The binder covers a surface of a C-type lectin domain-containing protein from Percomorphaceae that takes in an arginine-rich helix, nearby strands and loops, a leucine-bearing helix near the N-terminus and the hydrophobic C-terminal tail.

Target sequence: MRVTSRFYSANISSRSWLKCCLLGCVLVPEVLKIGEVADGWRESLRYCRGENLDLVSMPSAQLGAQISRKVFEAKDDSLQEVWIGMRRSSQTGAWYWLNKAPVNDTNWKEGEPGMVDDGQCAIMSLENEDFGWSDEDCCKAARPVCYSDPILLPL

Starting minibinder, 69 residues: QLADTLDELENGPDFKDGEQYMLVWAIIRWYLRNVKGMSLDELEEFEESDPSDEELEKIIKEFVKYARQ

Predicted complex (target, then binder):
Amino acid sequence: MRVTSRFYSANISSRSWLKCCLLGCVLVPEVLKIGEVADGWRESLRYCRGENLDLVSMPSAQLGAQISRKVFEAKDDSLQEVWIGMRRSSQTGAWYWLNKAPVNDTNWKEGEPGMVDDGQCAIMSLENEDFGWSDEDCCKAARPVCYSDPILLPL
Amino acid sequence: QLADTLDELENGPDFKDGEQYMLVWAIIRWYLRNVKGMSLDELEEFEESDPSDEELEKIIKEFVKYARQ
Repeated sequence: MRVTSRFYSANISSRSWLKCCLLGCVLVPEVLKIGEVADGWRESLRYCRGENLDLVSMPSAQLGAQISRKVFEAKDDSLQEVWIGMRRSSQTGAWYWLNKAPVNDTNWKEGEPGMVDDGQCAIMSLENEDFGWSDEDCCKAARPVCYSDPILLPL
Repeated sequence: QLADTLDELENGPDFKDGEQYMLVWAIIRWYLRNVKGMSLDELEEFEESDPSDEELEKIIKEFVKYARQ
């Protein structure tokens, strides 16, 4: 005996989300937030998730440009860089987005990323409108960009 | 529709297809978090452990069984 319809209603607030996730629809993020406290990357991830958000994943050039522009326009003049939802695997050395989207349309600054190192994290520059990324020590204090990823379920 | 998608998941996702990999992870995160009761800290540790395709397939099969009853 299956309780499928009640389960999907009770455990997933939007049928359209599950259907889109399984069938490949596109959803648009509804929330974008710059955290006010500079902290390490892991602490920033935990901050975003505590707000029911995630560190921003920008797997496409179009989405990345839109998000980066909104962050640039919302920031104060002193904000020079922000944590994003990308880090290097300590096991494989490969960079990955937190939402596991393919790493294809990258925006690394020239000469980045550097050599493989355990636990390196991606930071995005707001110094100019290139919004280039660089690898950085995950313990560096920087403010996070959090968003509601339309692909991810609410955690 | 959903039944067809569950059959495809049970038969094994194509982990070389980037969109399928992303969607598999979205399902796994939801399942571990909401059905298996994994804390956010435990989920973070699991994500960082870089689980193998075989481990991900095992969890997906558990999800399919769960989704079917």

All structures and outcomes here are computed, so statements about binding describe predicted interface quality, untested by experiment. Each round alters the baseline, meaning the best design so far, and changes are always to the binder.

## Round 1: Positions 44 and 47

What happens when E44Q and E47D neutralize one glutamate and shorten another in the binder's third helix?

The design ranks lower, and neither change is kept. In the baseline, binder Glu44 forms salt bridges with target Arg42 and Arg46, while binder Glu47 pairs with target Arg49. The variant cannot be placed reliably. Lost charge or reach could be responsible, but the effects are not separated.

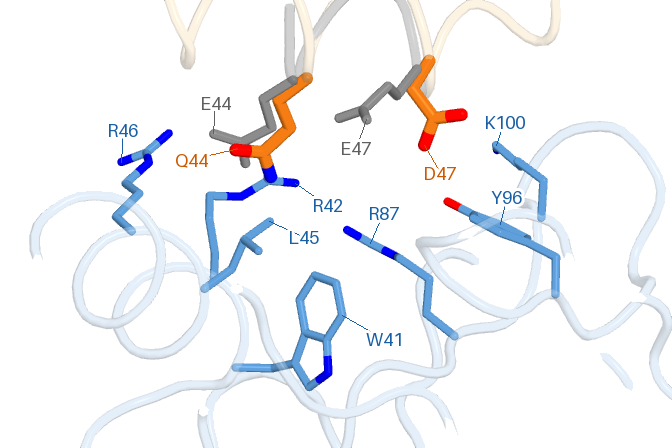
E44Q and E47D are overlaid on the earlier pose, with old side chains gray, new ones orange and target residues, including Arg42 and Arg46, blue. The close-ups each come from a single predicted structure, whose polar contacts are dashed; some don't hold up in repeat predictions, and the text doesn't count them.

## Round 2: Position 29

How does R29Y, an aromatic ring in the second helix, fare?

It is a far poorer predicted binder and is dropped. Binder Arg29 sits near the like charge of target Arg49, but it forms a salt bridge with target Asp54 and rests against target Leu152. Tyrosine gives no dependable pose, perhaps because it lacks arginine's charge and flexible reach.

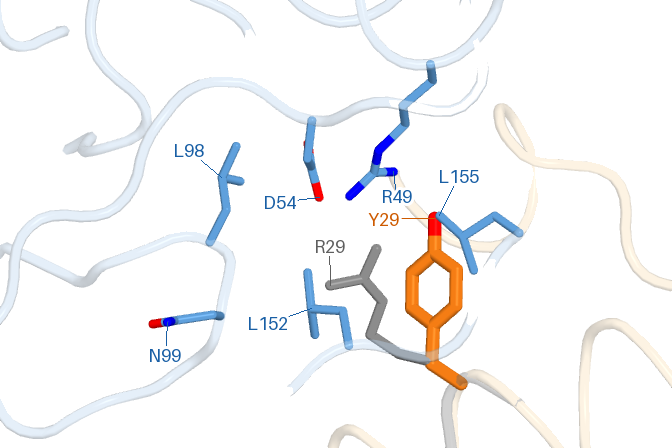
R29Y is overlaid on the earlier pose near target Arg49, Asp54 and Leu152.

## Round 3: Position 48

What does E48S do by putting a small, neutral residue in the third helix?

Computed binding goes up, and Ser48 enters the baseline. Binder Glu48 had salt bridges to target Arg42 and Arg87, whereas serine only grazes target Arg87 and Tyr96. The binder shifts, however: its Asp41 now pairs with target Arg46, and its Glu44 trades that arginine for target Arg87. Removing a long side chain may let the neighboring acids find better partners.

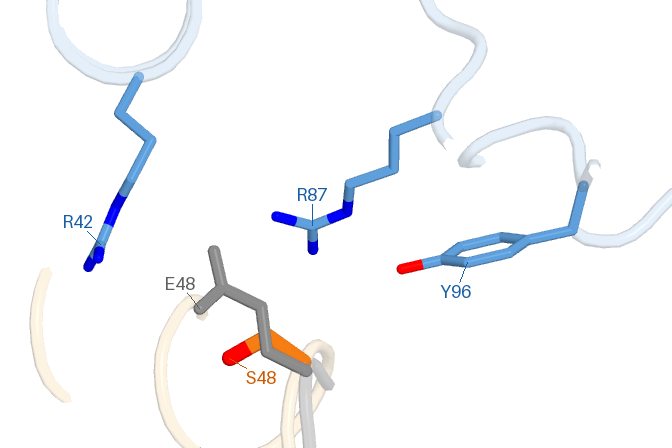
E48S is shown with target Arg42, Arg87 and Tyr96.

## Round 4: Position 47

Does E47D, made alone, help or hurt?

It ranks worse, so Glu47 stays. The binder's glutamate pairs with target Arg49, while aspartate pairs with target Arg87 and Lys100 instead. The charge is unchanged, which suggests that reaching the particular partner matters.

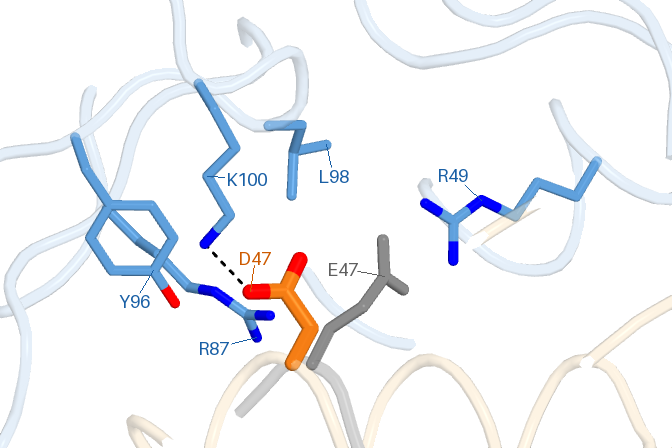
E47D is shown among target Arg49, Arg87 and Lys100.

## Round 5: Positions 44 and 63

What follows from E44Y and F63Y, which place tyrosines in the third and fourth helices?

The pair is predicted to bind better, and both are carried forward. Binder Tyr44 gives up glutamate's salt bridges to target Arg42 and Arg87, but lies against target Trp41, Arg42 and Leu45 and hydrogen-bonds to Arg87. A ring with a polar tip suits such a mixed patch. Binder Asp41 also gains a salt bridge to target Arg42, and binder Glu47 a backbone hydrogen bond with target Lys100, while binder Asp50 leaves target Gln91.

Binder position 63 has no steady target contact before or after. Tyr44 is thus the likelier cause, though it is not tested alone.

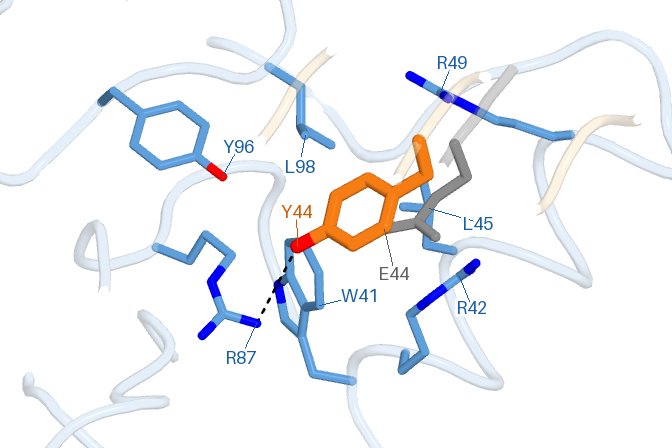
E44Y is shown with target Trp41, Arg42, Leu45 and Arg87.

## Round 6: Position 29

Where does R29H, a compact polar ring in the second helix, leave the design?

It ranks far lower, and Arg29 remains. In this baseline the binder's arginine hydrogen-bonds to the backbone of target Leu98 and touches target Asn99 and Leu152. Histidine yields no trustworthy placement. Shorter and mostly neutral, it probably cannot span the same gap.

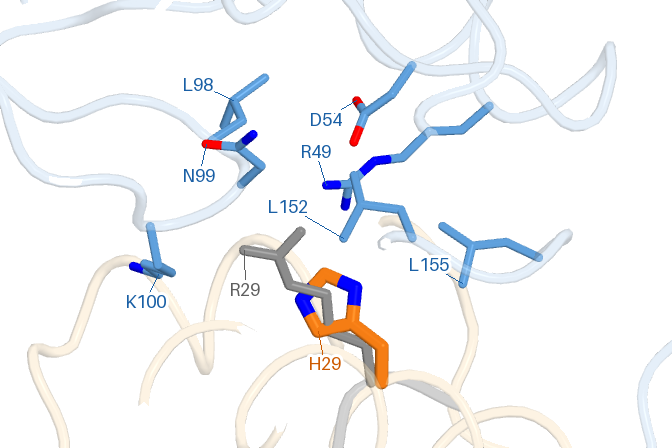
R29H is overlaid on the earlier pose beside target Leu98, Asn99 and Leu152.

## Round 7: Position 63

What is the effect of Y63A, which trims a fourth-helix side chain to a methyl group?

Computed binding goes down sharply, and the change is discarded. Binder Tyr63 has no lasting contact with the target, so the interface does not explain why the variant lacks a reliable pose. A large ring here may support the binder's own fold.

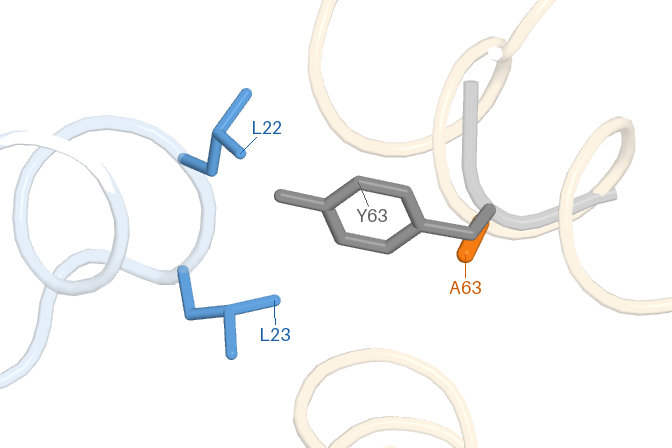
Y63A is overlaid on the earlier pose near target Leu22 and Leu23.

## Round 8: Position 49

How does the design respond to S49K at the end of the third helix?

It is a poorer predicted binder, so Ser49 is retained. Either residue makes a backbone hydrogen bond with target Gln91, but with lysine the pose moves. Binder Leu23 meets target Leu22, while binder Trp30 leaves target Leu153 and binder Glu47 loses its bond with target Lys100. Added positive charge beside a basic surface may prompt the shift.

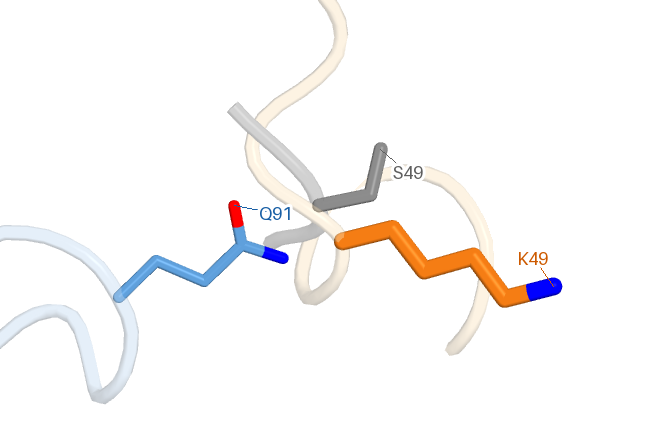
S49K is shown next to target Gln91.

## Round 9: Position 48

What comes of S48D, a short acid in the third helix?

The design ranks higher and becomes the baseline. Binder Ser48 only brushed target Gln91 and Tyr96, whereas aspartate hydrogen-bonds to Tyr96. Target Gln91 regains contact with binder Asp50 and loses its backbone bond with binder Ser49. Since serine earlier outranked glutamate, length seems to matter as well as charge, although the neighboring residues have also changed.

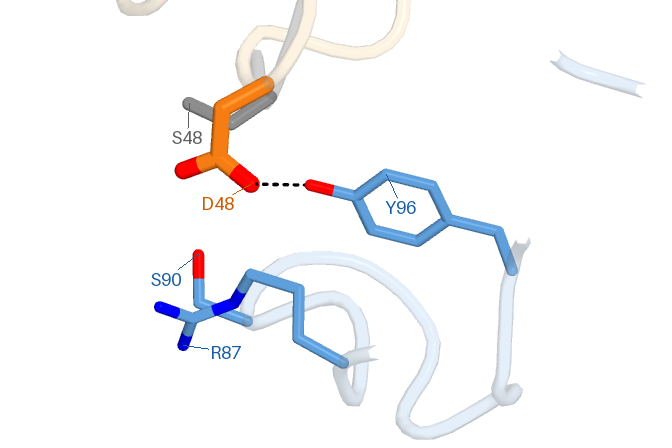
S48D is shown with target Arg87, Ser90 and Tyr96.

## Round 10: Positions 8 and 29

What if E8R, a charge reversal in the first helix, accompanies R29Y?

The combination is predicted to bind far worse and is set aside. Binder Glu8 has no steady target partner, while binder Arg29 engages target Leu152 and the backbone of target Leu98. No convincing pose emerges. R29Y did similar damage alone, so it may account for this result, leaving the effect of E8R unknown.

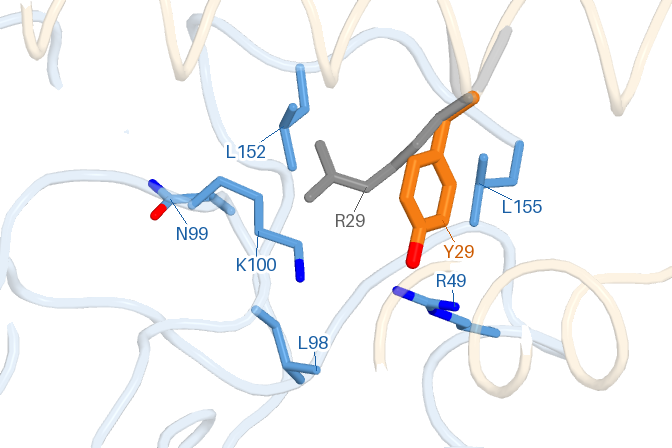
R29Y is overlaid on the earlier pose among target Arg49, Leu98 and Leu152.

## Round 11: Position 45

How does E45K, turning an acid into a base in the third helix, compare?

It ranks far worse, and Glu45 stays. The binder's glutamate only skims target Arg42, yet the lysine variant has no reliable placement. Repulsion from the target's arginine-rich helix is a plausible reason, since charges act beyond touching distance.

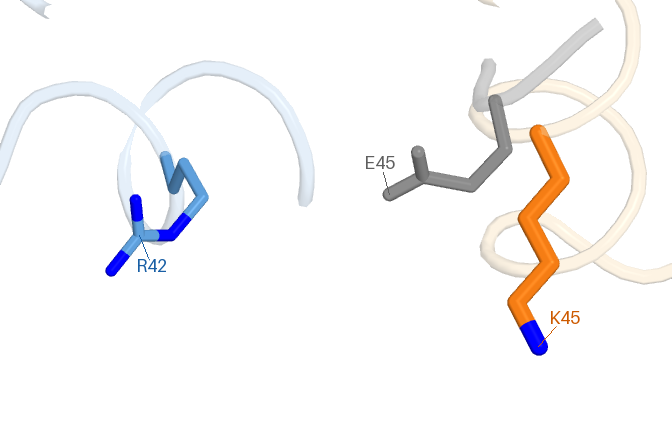
E45K is overlaid on the earlier pose beside target Arg42.

## Round 12: Positions 27 and 44

What do I27M in the second helix and Y44D in the third do together?

Computed binding goes down steeply, so neither is adopted. Binder Tyr44 had covered target Trp41, Arg42 and Leu45 and bonded to target Arg87, and the variant's pose is uncertain. Aspartate probably cannot fill that patch. Binder Ile27 has no steady target contact, but replacing it could also disturb the fold.

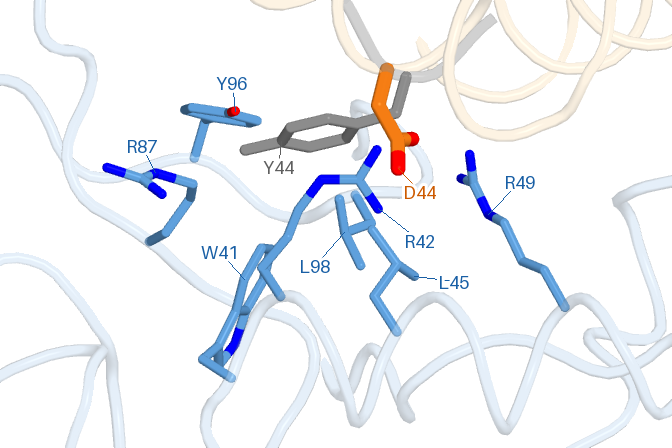
Y44D is overlaid on the earlier pose with target Trp41, Arg42, Leu45 and Arg87.

## Round 13: Position 42

Where does the design land when E42A removes a third-helix acid?

It ranks lower, and the baseline stands. Neither binder Glu42 nor alanine holds a target contact. Elsewhere, binder Ala26 gains contact with target Ile151, and binder Tyr63 with target Leu23. These gains do not explain the decline, though reduced negative charge might.

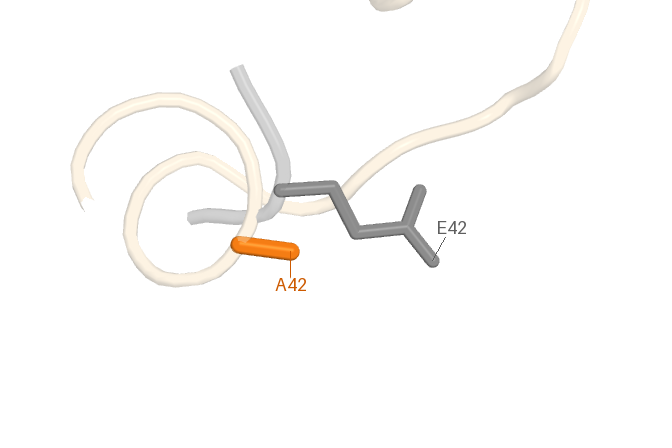
E42A is shown with no target residue close enough to draw.

## Round 14: Position 19

What results from E19D, which shortens an acid in the second helix?

The design ranks about the same, and Glu19 is kept. Neither side chain engages the target consistently. The pose shifts and binder Asp41 comes to rest against target Arg46, with no evident benefit.

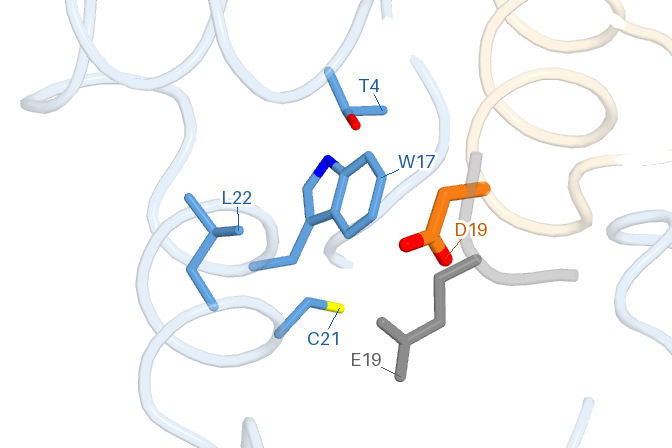
E19D is shown near target Trp17, Cys21 and Leu22.

## Round 15: Positions 18 and 63

How do G18A in the second helix and Y63F, restoring the fourth helix's phenylalanine, turn out?

They give a better predicted binder, and both join the baseline. Binder Ala18 sits against target Pro102, which glycine scarcely reached. Binder Phe63 meets target Leu22, where tyrosine had no steady contact. The pose shifts, and binder Met22 loses touch with target Lys100. Both changes add nonpolar contact, and alanine may also steady its helix, but neither can be credited alone.

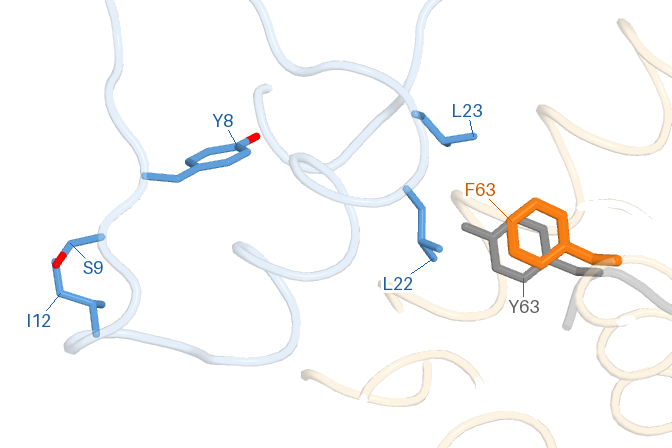
Y63F is shown with target Ile12, Leu22 and Leu23.

## Round 16: Position 33

What does R33N, a short amide in the second helix, bring?

The variant is predicted to bind worse, so Arg33 stays. The binder's arginine lies against target Leu155, while asparagine finds no steady partner. Binder Met22 and Trp30 also lose target Ile151 and Leu153, respectively, and binder Arg29 loses its salt bridge to target Asp54. The long side chain may help hold the target's tail along this helix.

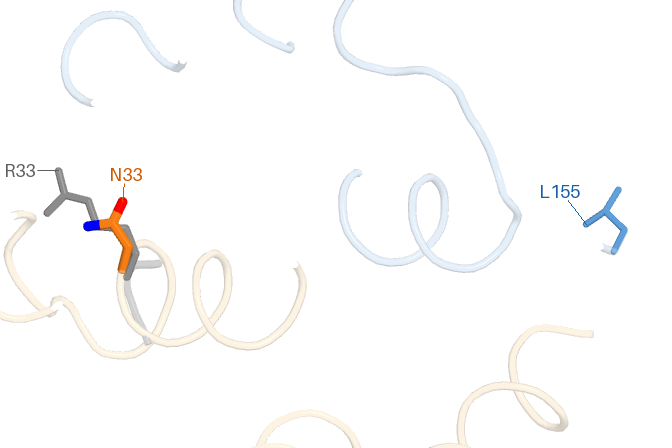
R33N is shown beside target Leu155.

## The best design and what the target wants

The best design comes from round 15. It differs from the start by G18A, E44Y and E48D, ranks far higher and has a confidently predicted interface.

Final sequence: QLADTLDELENGPDFKDAEQYMLVWAIIRWYLRNVKGMSLDELYEFEDSDPSDEELEKIIKEFVKYARQ

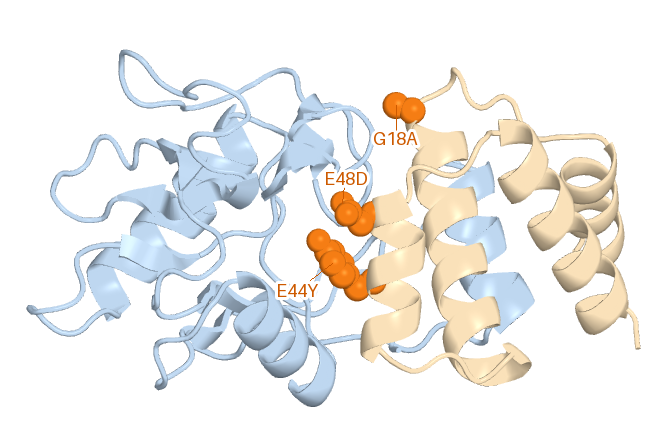
The whole final complex has the target in pale blue and the binder in pale orange, with side chains that differ from the start as orange spheres.

The predictions favor an acidic third helix facing the target's arginines. Binder Asp41 pairs with target Arg42 and Arg46, binder Glu45 with target Arg42, and binder Glu47 with target Arg49. Length counts: glutamate is preferred at binder position 47 but aspartate at 48, where it finally engages target Arg87, Ser90 and Tyr96. Amid these acids, tyrosine at 44 appears to suit the patch around target Trp41 and Leu45.

Along the target's tail, the predictions favor long arginines at binder positions 29 and 33, the former also reaching target Asp54. Binder Met22, Trp30, Leu40 and Leu43 supply nonpolar contact there, and binder Tyr21 and Trp25 lie against target Lys100, though none of these is varied. Binder Ala18 and Phe63 are favored as a pair, against target Pro102 and Leu22.

On the binder, the predictions argue against lysine at 45 or 49, tyrosine or histidine at 29, and shortening 33 or 47. They also disfavor alanine at 42 or 63, a reminder that a residue with no steady target contact can still matter.